# Exploring a nanobody's interface with NEDD8

The surface this nanobody covers on the ubiquitin-like protein NEDD8 has two parts. One is a largely hydrophobic face of the beta sheet and its neighboring loops. The other is a leucine-rich stretch of loop and helix, which in this target sequence lies beyond the glycine pair where mature NEDD8 ends.

Target: MLIKVKTLTGKEIEIDIEPTDKVERIKERVEEKEGIPPQQQRLIYSGKQMNDEKTAADYKIQGGSVLHLVLALRGGEVLHCPTSLLLTL

Starting nanobody: QVQLQESGGGLVQAGGSLRLSCVASGRIDENFVHVWFRQAPGKERKFVAAIVRGYTRYAESVKGRFTISRDNAKNTVHLQMNSLKPEDTAVYYCHSYDLDNYREYWGKGTQVTVSS

In silico complex, binder last:
């Protein structure tokens, strides 16, 4: 199923995933397209940060769903992230 | 909750200037990303400019002509638009994203029309 990953500047990245794919796999698909390591990625769906160990089905993600990508330093914490990284995409 | 209200749009001749303002009501802090988007009739909404913690980024089409700024005392974000072109004609939307709570907020938009 095709989903969109949207950045803070409105860039949309389209990726093909399965309901059984873990969030960590979704981040790997983003890396393939944009070159951003999964460790720098924070994926947000329905106003909550997604857990790497859960699947797309666990979040009820469907075709056409939009995830938000926020770039963050180590461990996904944005509060101490270098400001320039937040707007890189 | 946060509410955003844009102002400053209007009709202007090519080469002219406009200053857009976006006033936020409610609590906002340094962990909000503020973005201007624009949407021309029949087209996708497009990125114009962003500011967070004093760092700025611009779409290539507006670099050198547009300046985003934030007045923290007034909870207001500005977009100074100089050397306006007819292709800048669009509805301009104020957008704010709360990095702490992962909430986005949108204004209703303000029309900018640039005539030749």
């Amino acid at each position: 199923m095709l989903i969109k990953v949207k950045t803070l500047t409105g860039k949309e990245i389209e990726i093909d995933i399965e309901p059984t794919d873990k969030v960590e796999r979704i981040k790997e698909r983003v890396e393939e397209k944009e070159g951003i390591p999964p460790q720098q990625q924070r994926l947000i769906y329905s106003g909550k940060q997604m857990n790497d160990e859960k699947t797309a089905a666990d979040y009820k993600i469907q075709g056409g769903s939009v995830l938000h990508l926020v770039l963050a330093l180590r461990g996904g914490e944005v509060l101490h992230c270098p400001t320039s990284l937040l707007l890189t995409l | 909750q946060v509410q955003l209200q844009e102002s400053g749009g209007g009709l202007v001749q090519a080469g002219g200037s406009l200053r857009l303002s976006c006033v936020a009501s409610g609590r906002i802090d340094e962990n909000f990303v503020h973005v201007w988007f624009r949407q021309a009739p029949g087209k996708e909404r497009k990125f114009v400019a962003a500011i967070v913690r004093g760092y700025t980024r611009y779409a290539e089409s507006v670099k050198g002509r547009f300046t985003i700024s934030r007045d923290n005392a007034k909870n207001t974000v500005h977009l100074q638009m100089n050397s306006l072109k007819p292709e800048d004609t669009a509805v301009y939307y104020c957008h704010s994203y709360d990095l702490d709570n992962y909430r986005e907020y949108w204004g209703k938009g303000t029309q900018v029309t640039v005539s030749s």

Every structure here is computed, and every effect comes from a model's assessment of the interface rather than a measurement. Numbering runs sequentially along each chain, not by an antibody scheme. In each round, a script makes substitutions in the working design, the best nanobody so far.

## Round 1: R53G + L99I

Q: Is R53G + L99I predicted to retain less affinity than the starting design?

A: Yes, far less. Originally, R53 in the binder's CDR2 loop rests against target T83, and L99 in CDR3 meets target V78 and L86. Glycine removes a side chain, while isoleucine moves a branch closer to the backbone. The variant cannot be placed reliably, and either change could be responsible.

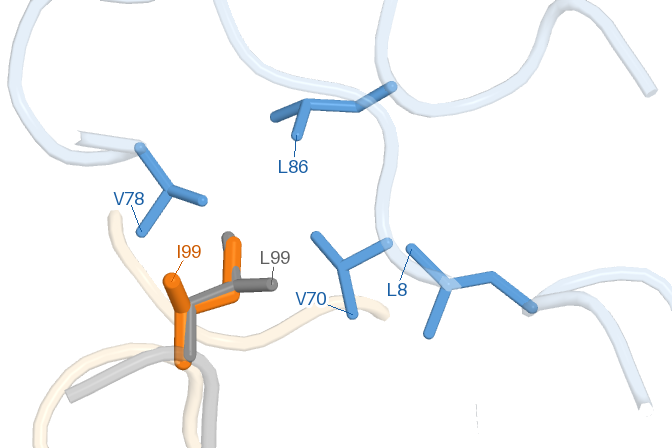
L99I laid onto the earlier pose near target V78 and L86, with the old side chain gray, the new one orange and target residues blue. Here and below, any dashes link polar atoms that lie close in one sampled model; the text follows the consensus of the predictions, so the two can differ.

## Round 2: V52Q + R103K

Q: How does binding shift, if at all, with V52Q + R103K?

A: Predicted binding shifts sharply downward, with no dependable bound structure. Binder V52 sits against target L86 and L87, whereas binder R103 has no consistent partner. Putting a polar amide beside two leucines seems the likelier cause.

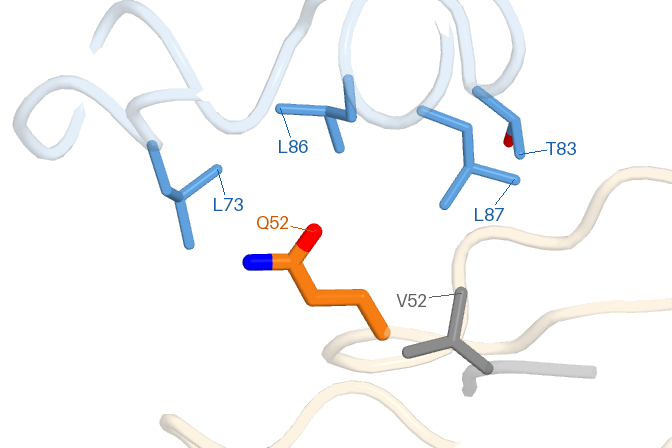
V52Q beside target T83, L86 and L87.

## Round 3: Y97F + L99Q

Q: Is Y97F + L99Q predicted to strengthen or weaken binding?

A: It is predicted to weaken it greatly. Binder Y97, which touches target L8, loses its hydroxyl, and binder L99 turns polar beside target V78 and L86. The new contacts are uncertain, but glutamine plausibly suits those greasy neighbors poorly.

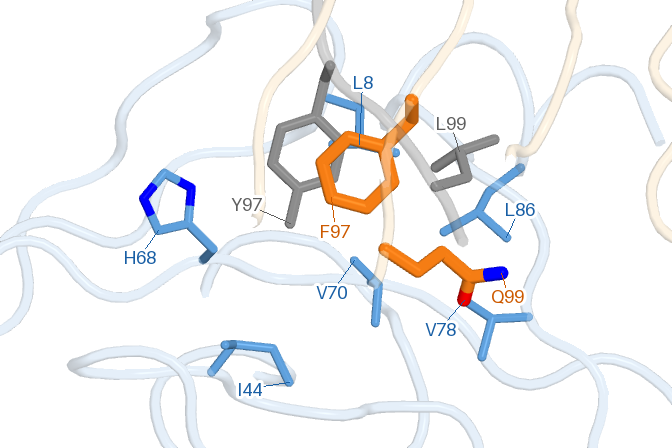
Y97F and L99Q with target L8, V78 and L86.

## Round 4: A50W + L99A

Q: Can A50W + L99A be regarded as beneficial for engaging the target?

A: No, it is predicted to be very detrimental, and no convincing complex forms. The binder's small A50 lies against target L87, where tryptophan may not fit. Meanwhile, trimming binder L99 removes carbons that reach target V78 and L86.

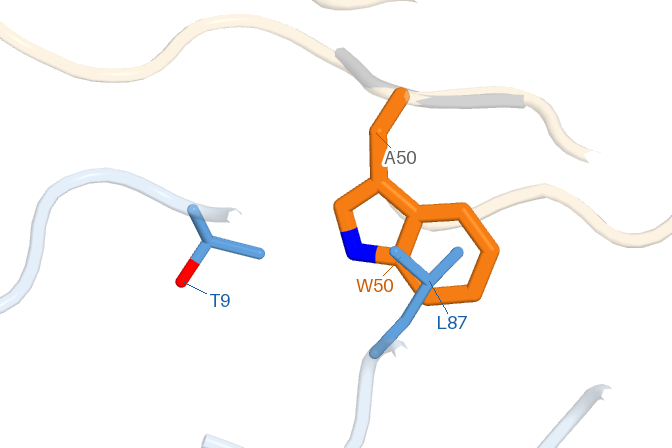
A50W laid onto the earlier pose near target T9 and L87.

## Round 5: Y97F + Y102F

Q: Claim: Y97F + Y102F binds better than the working design. Agree or disagree?

A: Disagree; its modelled binding is far worse. Binder Y97 meets target L8, and binder Y102 covers target I44 and G47. Both rings survive, yet the variant has no trustworthy placement, suggesting that at least one hydroxyl matters in this design.

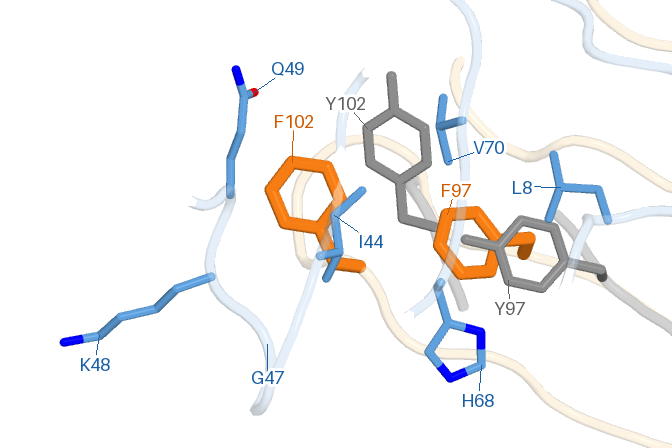
Y97F and Y102F with target L8, I44, G47 and Q49.

## Round 6: V52Y + L99V

Q: Does V52Y + L99V improve binding, or is it a liability?

A: It is a major predicted liability and leaves the binding geometry unresolved. Tyrosine may crowd target L86 and L87, where binder V52 fits, while the shorter valine at binder position 99 may fall short of target V78 and L86.

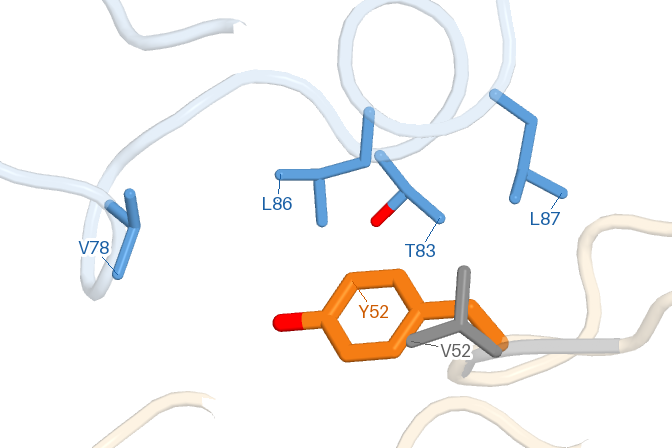
V52Y laid onto the earlier pose near target T83, L86 and L87.

## Round 7: R53V + R57L

Q: Does R53V + R57L retain less affinity than the working design?

A: Yes, its expected affinity is far lower, and its position on the target is unclear. Binder R53 touches target T83, and binder R57 hydrogen bonds to the backbone of target L87, T88 and L89. Leucine's side chain cannot make such bonds, a likely cost. The starting sequence remains the working design.

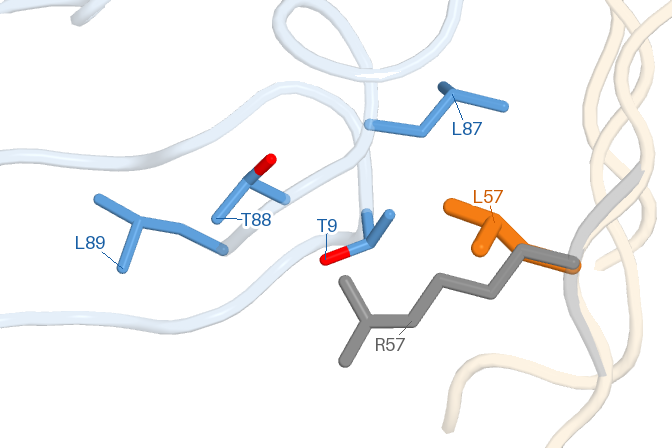
R57L laid onto the earlier pose near target L87, T88 and L89.

## Round 8: R57K + D100R

Q: Which way, if any, does R57K + D100R shift binding?

A: Predicted binding shifts upward. Binder K57 still leans on target L87 and bonds to the backbone of L87 and T88, though no longer L89. Binder R100 touches target L79, as the aspartate did, and binder V52 gains contact with target T83. These modest changes do not clearly explain the gain or assign it to either substitution. Both enter the working design.

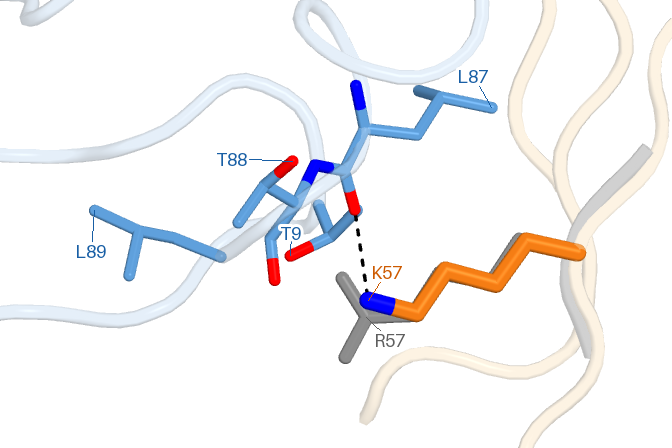
R57K beside target L87, T88 and L89.

## Round 9: A50I + L99I

Q: Should we expect A50I + L99I to strengthen or weaken binding?

A: The prediction is much weaker binding, without a reliable pose. Isoleucine adds bulk where binder A50 meets target L87, and reshapes binder position 99 beside target V78 and L86. Both positions remain hydrophobic, so shape is the probable problem.

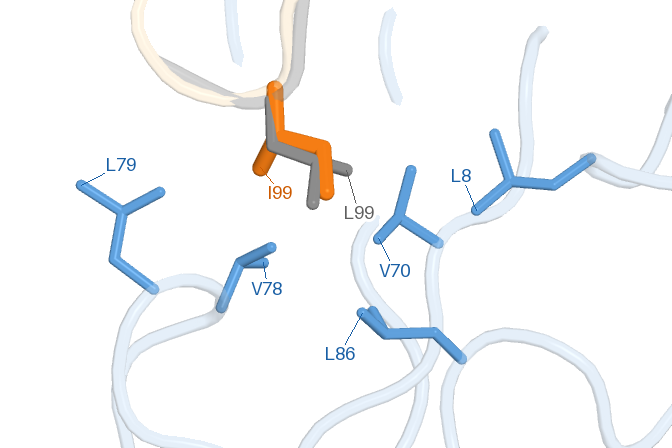
L99I laid onto the earlier pose near target V78, L79 and L86.

## Round 10: A50L + E104Y

Q: Is A50L + E104Y beneficial for engaging the target?

A: No, the computed effect is strongly detrimental, and the new contacts cannot be read with confidence. Binder E104 only grazes target H68, while binder A50 sits directly against target L87. Crowding at position 50 would fit rounds 4 and 9 too, although it is never changed alone.

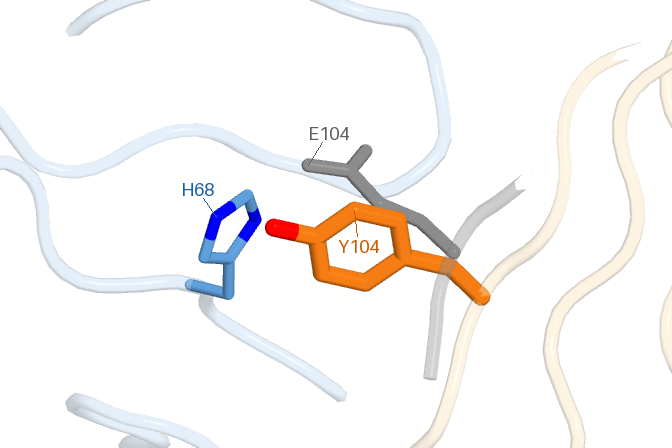
E104Y beside target H68.

## Round 11: Y102I + E104T

Q: Claim: Y102I + E104T makes a better binder. Agree or disagree?

A: Disagree; it is predicted to bind far worse, with no settled arrangement. Isoleucine removes the flat ring covering target I44 and G47. Glycine leaves backbone exposed for a ring to lie on, so this loss may matter more than altering binder E104's faint contact with target H68.

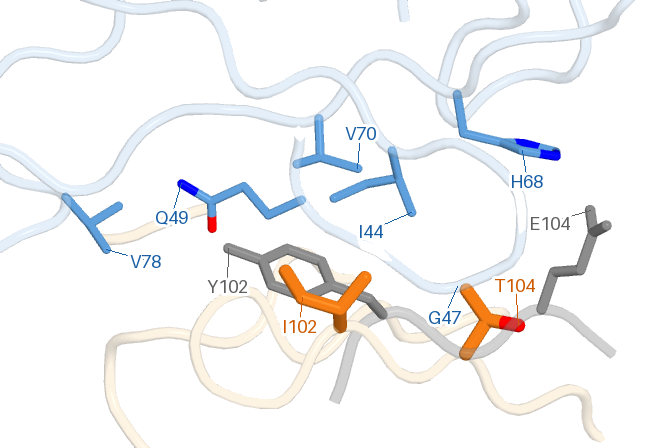
Y102I and E104T with target I44, G47 and H68.

## Round 12: Y55S + N101F

Q: Is Y55S + N101F an improvement or a liability?

A: It is a large liability in the prediction, which offers no credible complex. Binder Y55 spans target T83, S84 and L87, a surface serine is probably too small to cover. Binder N101 merely brushes target G47, and phenylalanine could be awkwardly bulky there.

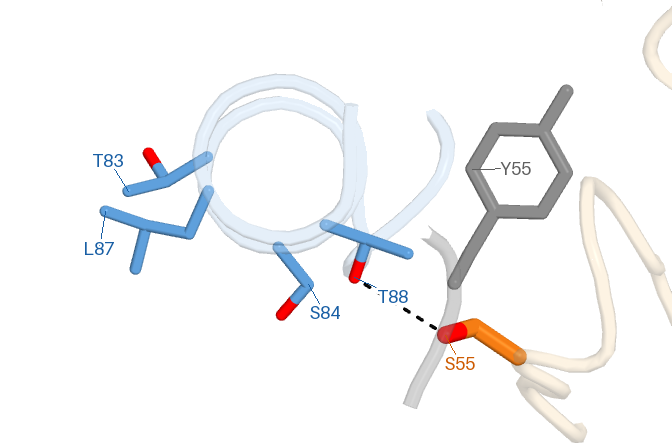
Y55S beside target T83, S84 and L87.

## Round 13: N31D + Y97F

Q: Does N31D + Y97F retain less affinity than the working design?

A: No, it is predicted to hold more. Binder D31 keeps the asparagine's contact with target L79. Binder F97 keeps target L8 and H68 and adds V70, perhaps because a ring without a hydroxyl settles more easily on this hydrophobic face. Elsewhere, binder R53 gains a hydrogen bond to the backbone of target C81, and binder Y102 reaches target K48.

Y97F also appears in the losses of rounds 3 and 5, with different partners and an earlier working design, so its own contribution stays unknown. Both substitutions carry forward.

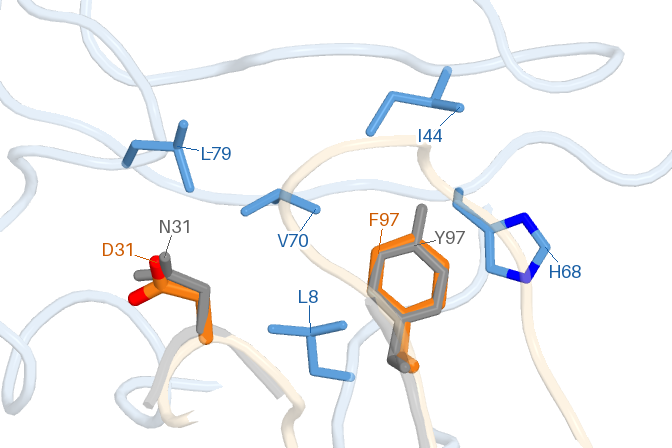
Y97F and N31D with target L8, H68, V70 and L79.

## Round 14: D31Q + L99I

Q: How, if at all, does D31Q + L99I move binding?

A: Modelled binding moves steeply downward. Binder position 31 still touches target L79, but binder I99 gives up target V78 and L86 for L79, and binder Y102 loses target K48. This suggests that leucine's shape bridges the target's loop and helix in a way its isomer cannot, though D31Q may contribute.

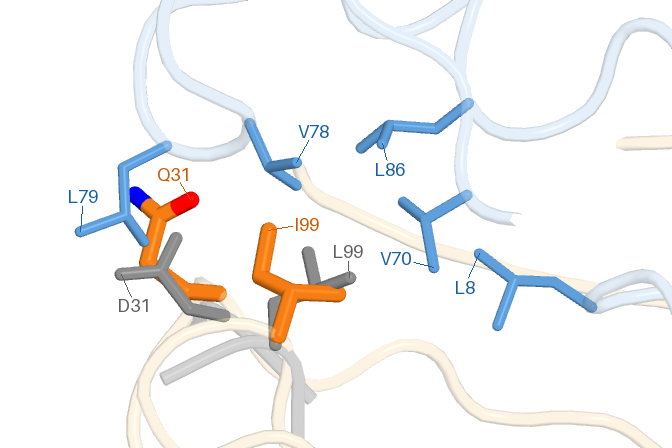
L99I and D31Q with target V78, L79 and L86.

## Round 15: R53V + Y55L

Q: Is R53V + Y55L predicted to strengthen or weaken binding?

A: It is predicted to weaken it severely. Binder R53 bonds to the backbone of target L79 and C81 and rests on T83; valine only skims T83. Binder L55 extends the tyrosine's contact with target T83 to S84 and L87, apparently without compensating. Farther away, binder F97 loses target H68, and binder Y102 loses both target K48 and a hydrogen bond to target Q49.

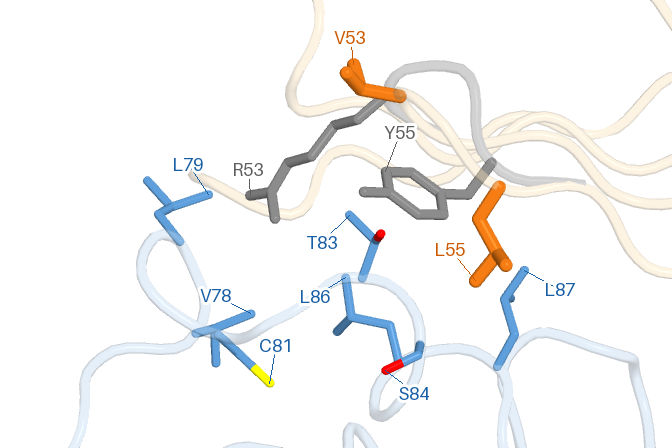
Y55L and R53V with target L79, C81, T83 and L87.

## Round 16: K57L + N101M

Q: Can K57L + N101M be considered beneficial?

A: No, it is computed to be highly detrimental, leaving the pose uncertain. Leucine lacks the amine that binder K57 offers the backbone of target L87 and T88. As binder N101 scarcely reaches target G47, the lost bonds are the likelier explanation, echoing round 7.

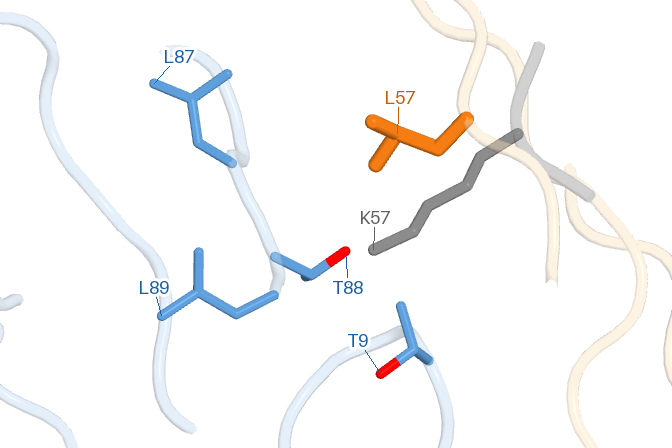
K57L beside target L87, T88 and L89.

## Round 17: R53K + R100Q

Q: Claim: R53K + R100Q outperforms the working design. Agree or disagree?

A: Disagree; predicted binding is worse. Binder K53 keeps the charge but loses the backbone bonds to target L79 and C81, only brushing L79 and T83. Binder Q100 still meets target L79, binder V52 gains target L86, and binder Y102 loses target K48. Arginine's forked hydrogen-bonding group may be what counts at position 53, although R100Q also removes a charge.

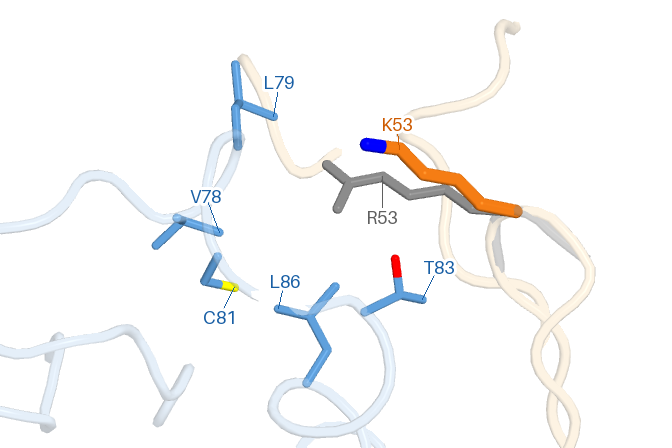
R53K beside target L79, C81 and T83.

## The resulting design: N31D + R57K + Y97F + D100R

The best design combines rounds 8 and 13. It is predicted to bind far better than the start, with a confidently modelled interface.

Final nanobody: QVQLQESGGGLVQAGGSLRLSCVASGRIDEDFVHVWFRQAPGKERKFVAAIVRGYTKYAESVKGRFTISRDNAKNTVHLQMNSLKPEDTAVYYCHSFDLRNYREYWGKGTQVTVSS

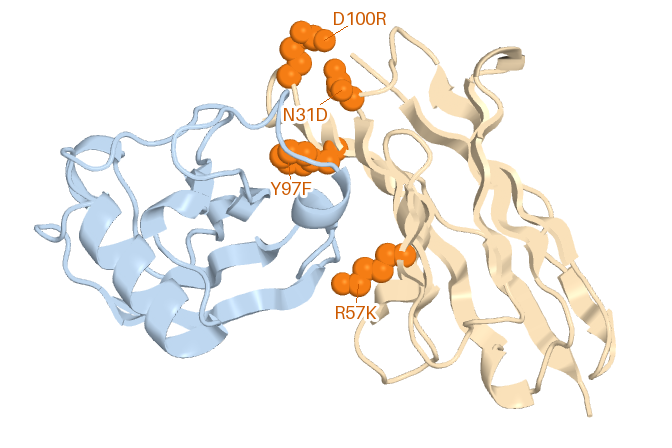
The final complex, with the target pale blue, the binder pale orange and the side chains of N31D, R57K, Y97F and D100R as orange spheres.

## What this target wants

Because substitutions always come in pairs, preferences at single positions are inferences. On the sheet face, the predictions favor aromatic rings: binder F97 against target L8, H68 and V70, and binder Y102 over target I44, G47 and K48, with a hydrogen bond to Q49. The binder's framework residues F37 and F47, never varied, cover target T9.

Along the target's C-terminal stretch, they favor closely fitted hydrophobic side chains: a small A50 and a compact V52 on the binder against target L87, and binder L99 between target V78 and L86. Binder Y55 rests on target T83. The exposed backbone appears to want long hydrogen bond donors, namely arginine at binder position 53 and lysine or arginine at 57. Binder D31 and R100 both touch target L79, a contact every residue modelled at those positions keeps.

The predictions disfavor variants that enlarge binder positions 50 or 52, replace binder L99, Y55 or Y102, or give up the backbone hydrogen bonds from positions 53 and 57. Even a swap as conservative as leucine to isoleucine deserves caution on this surface.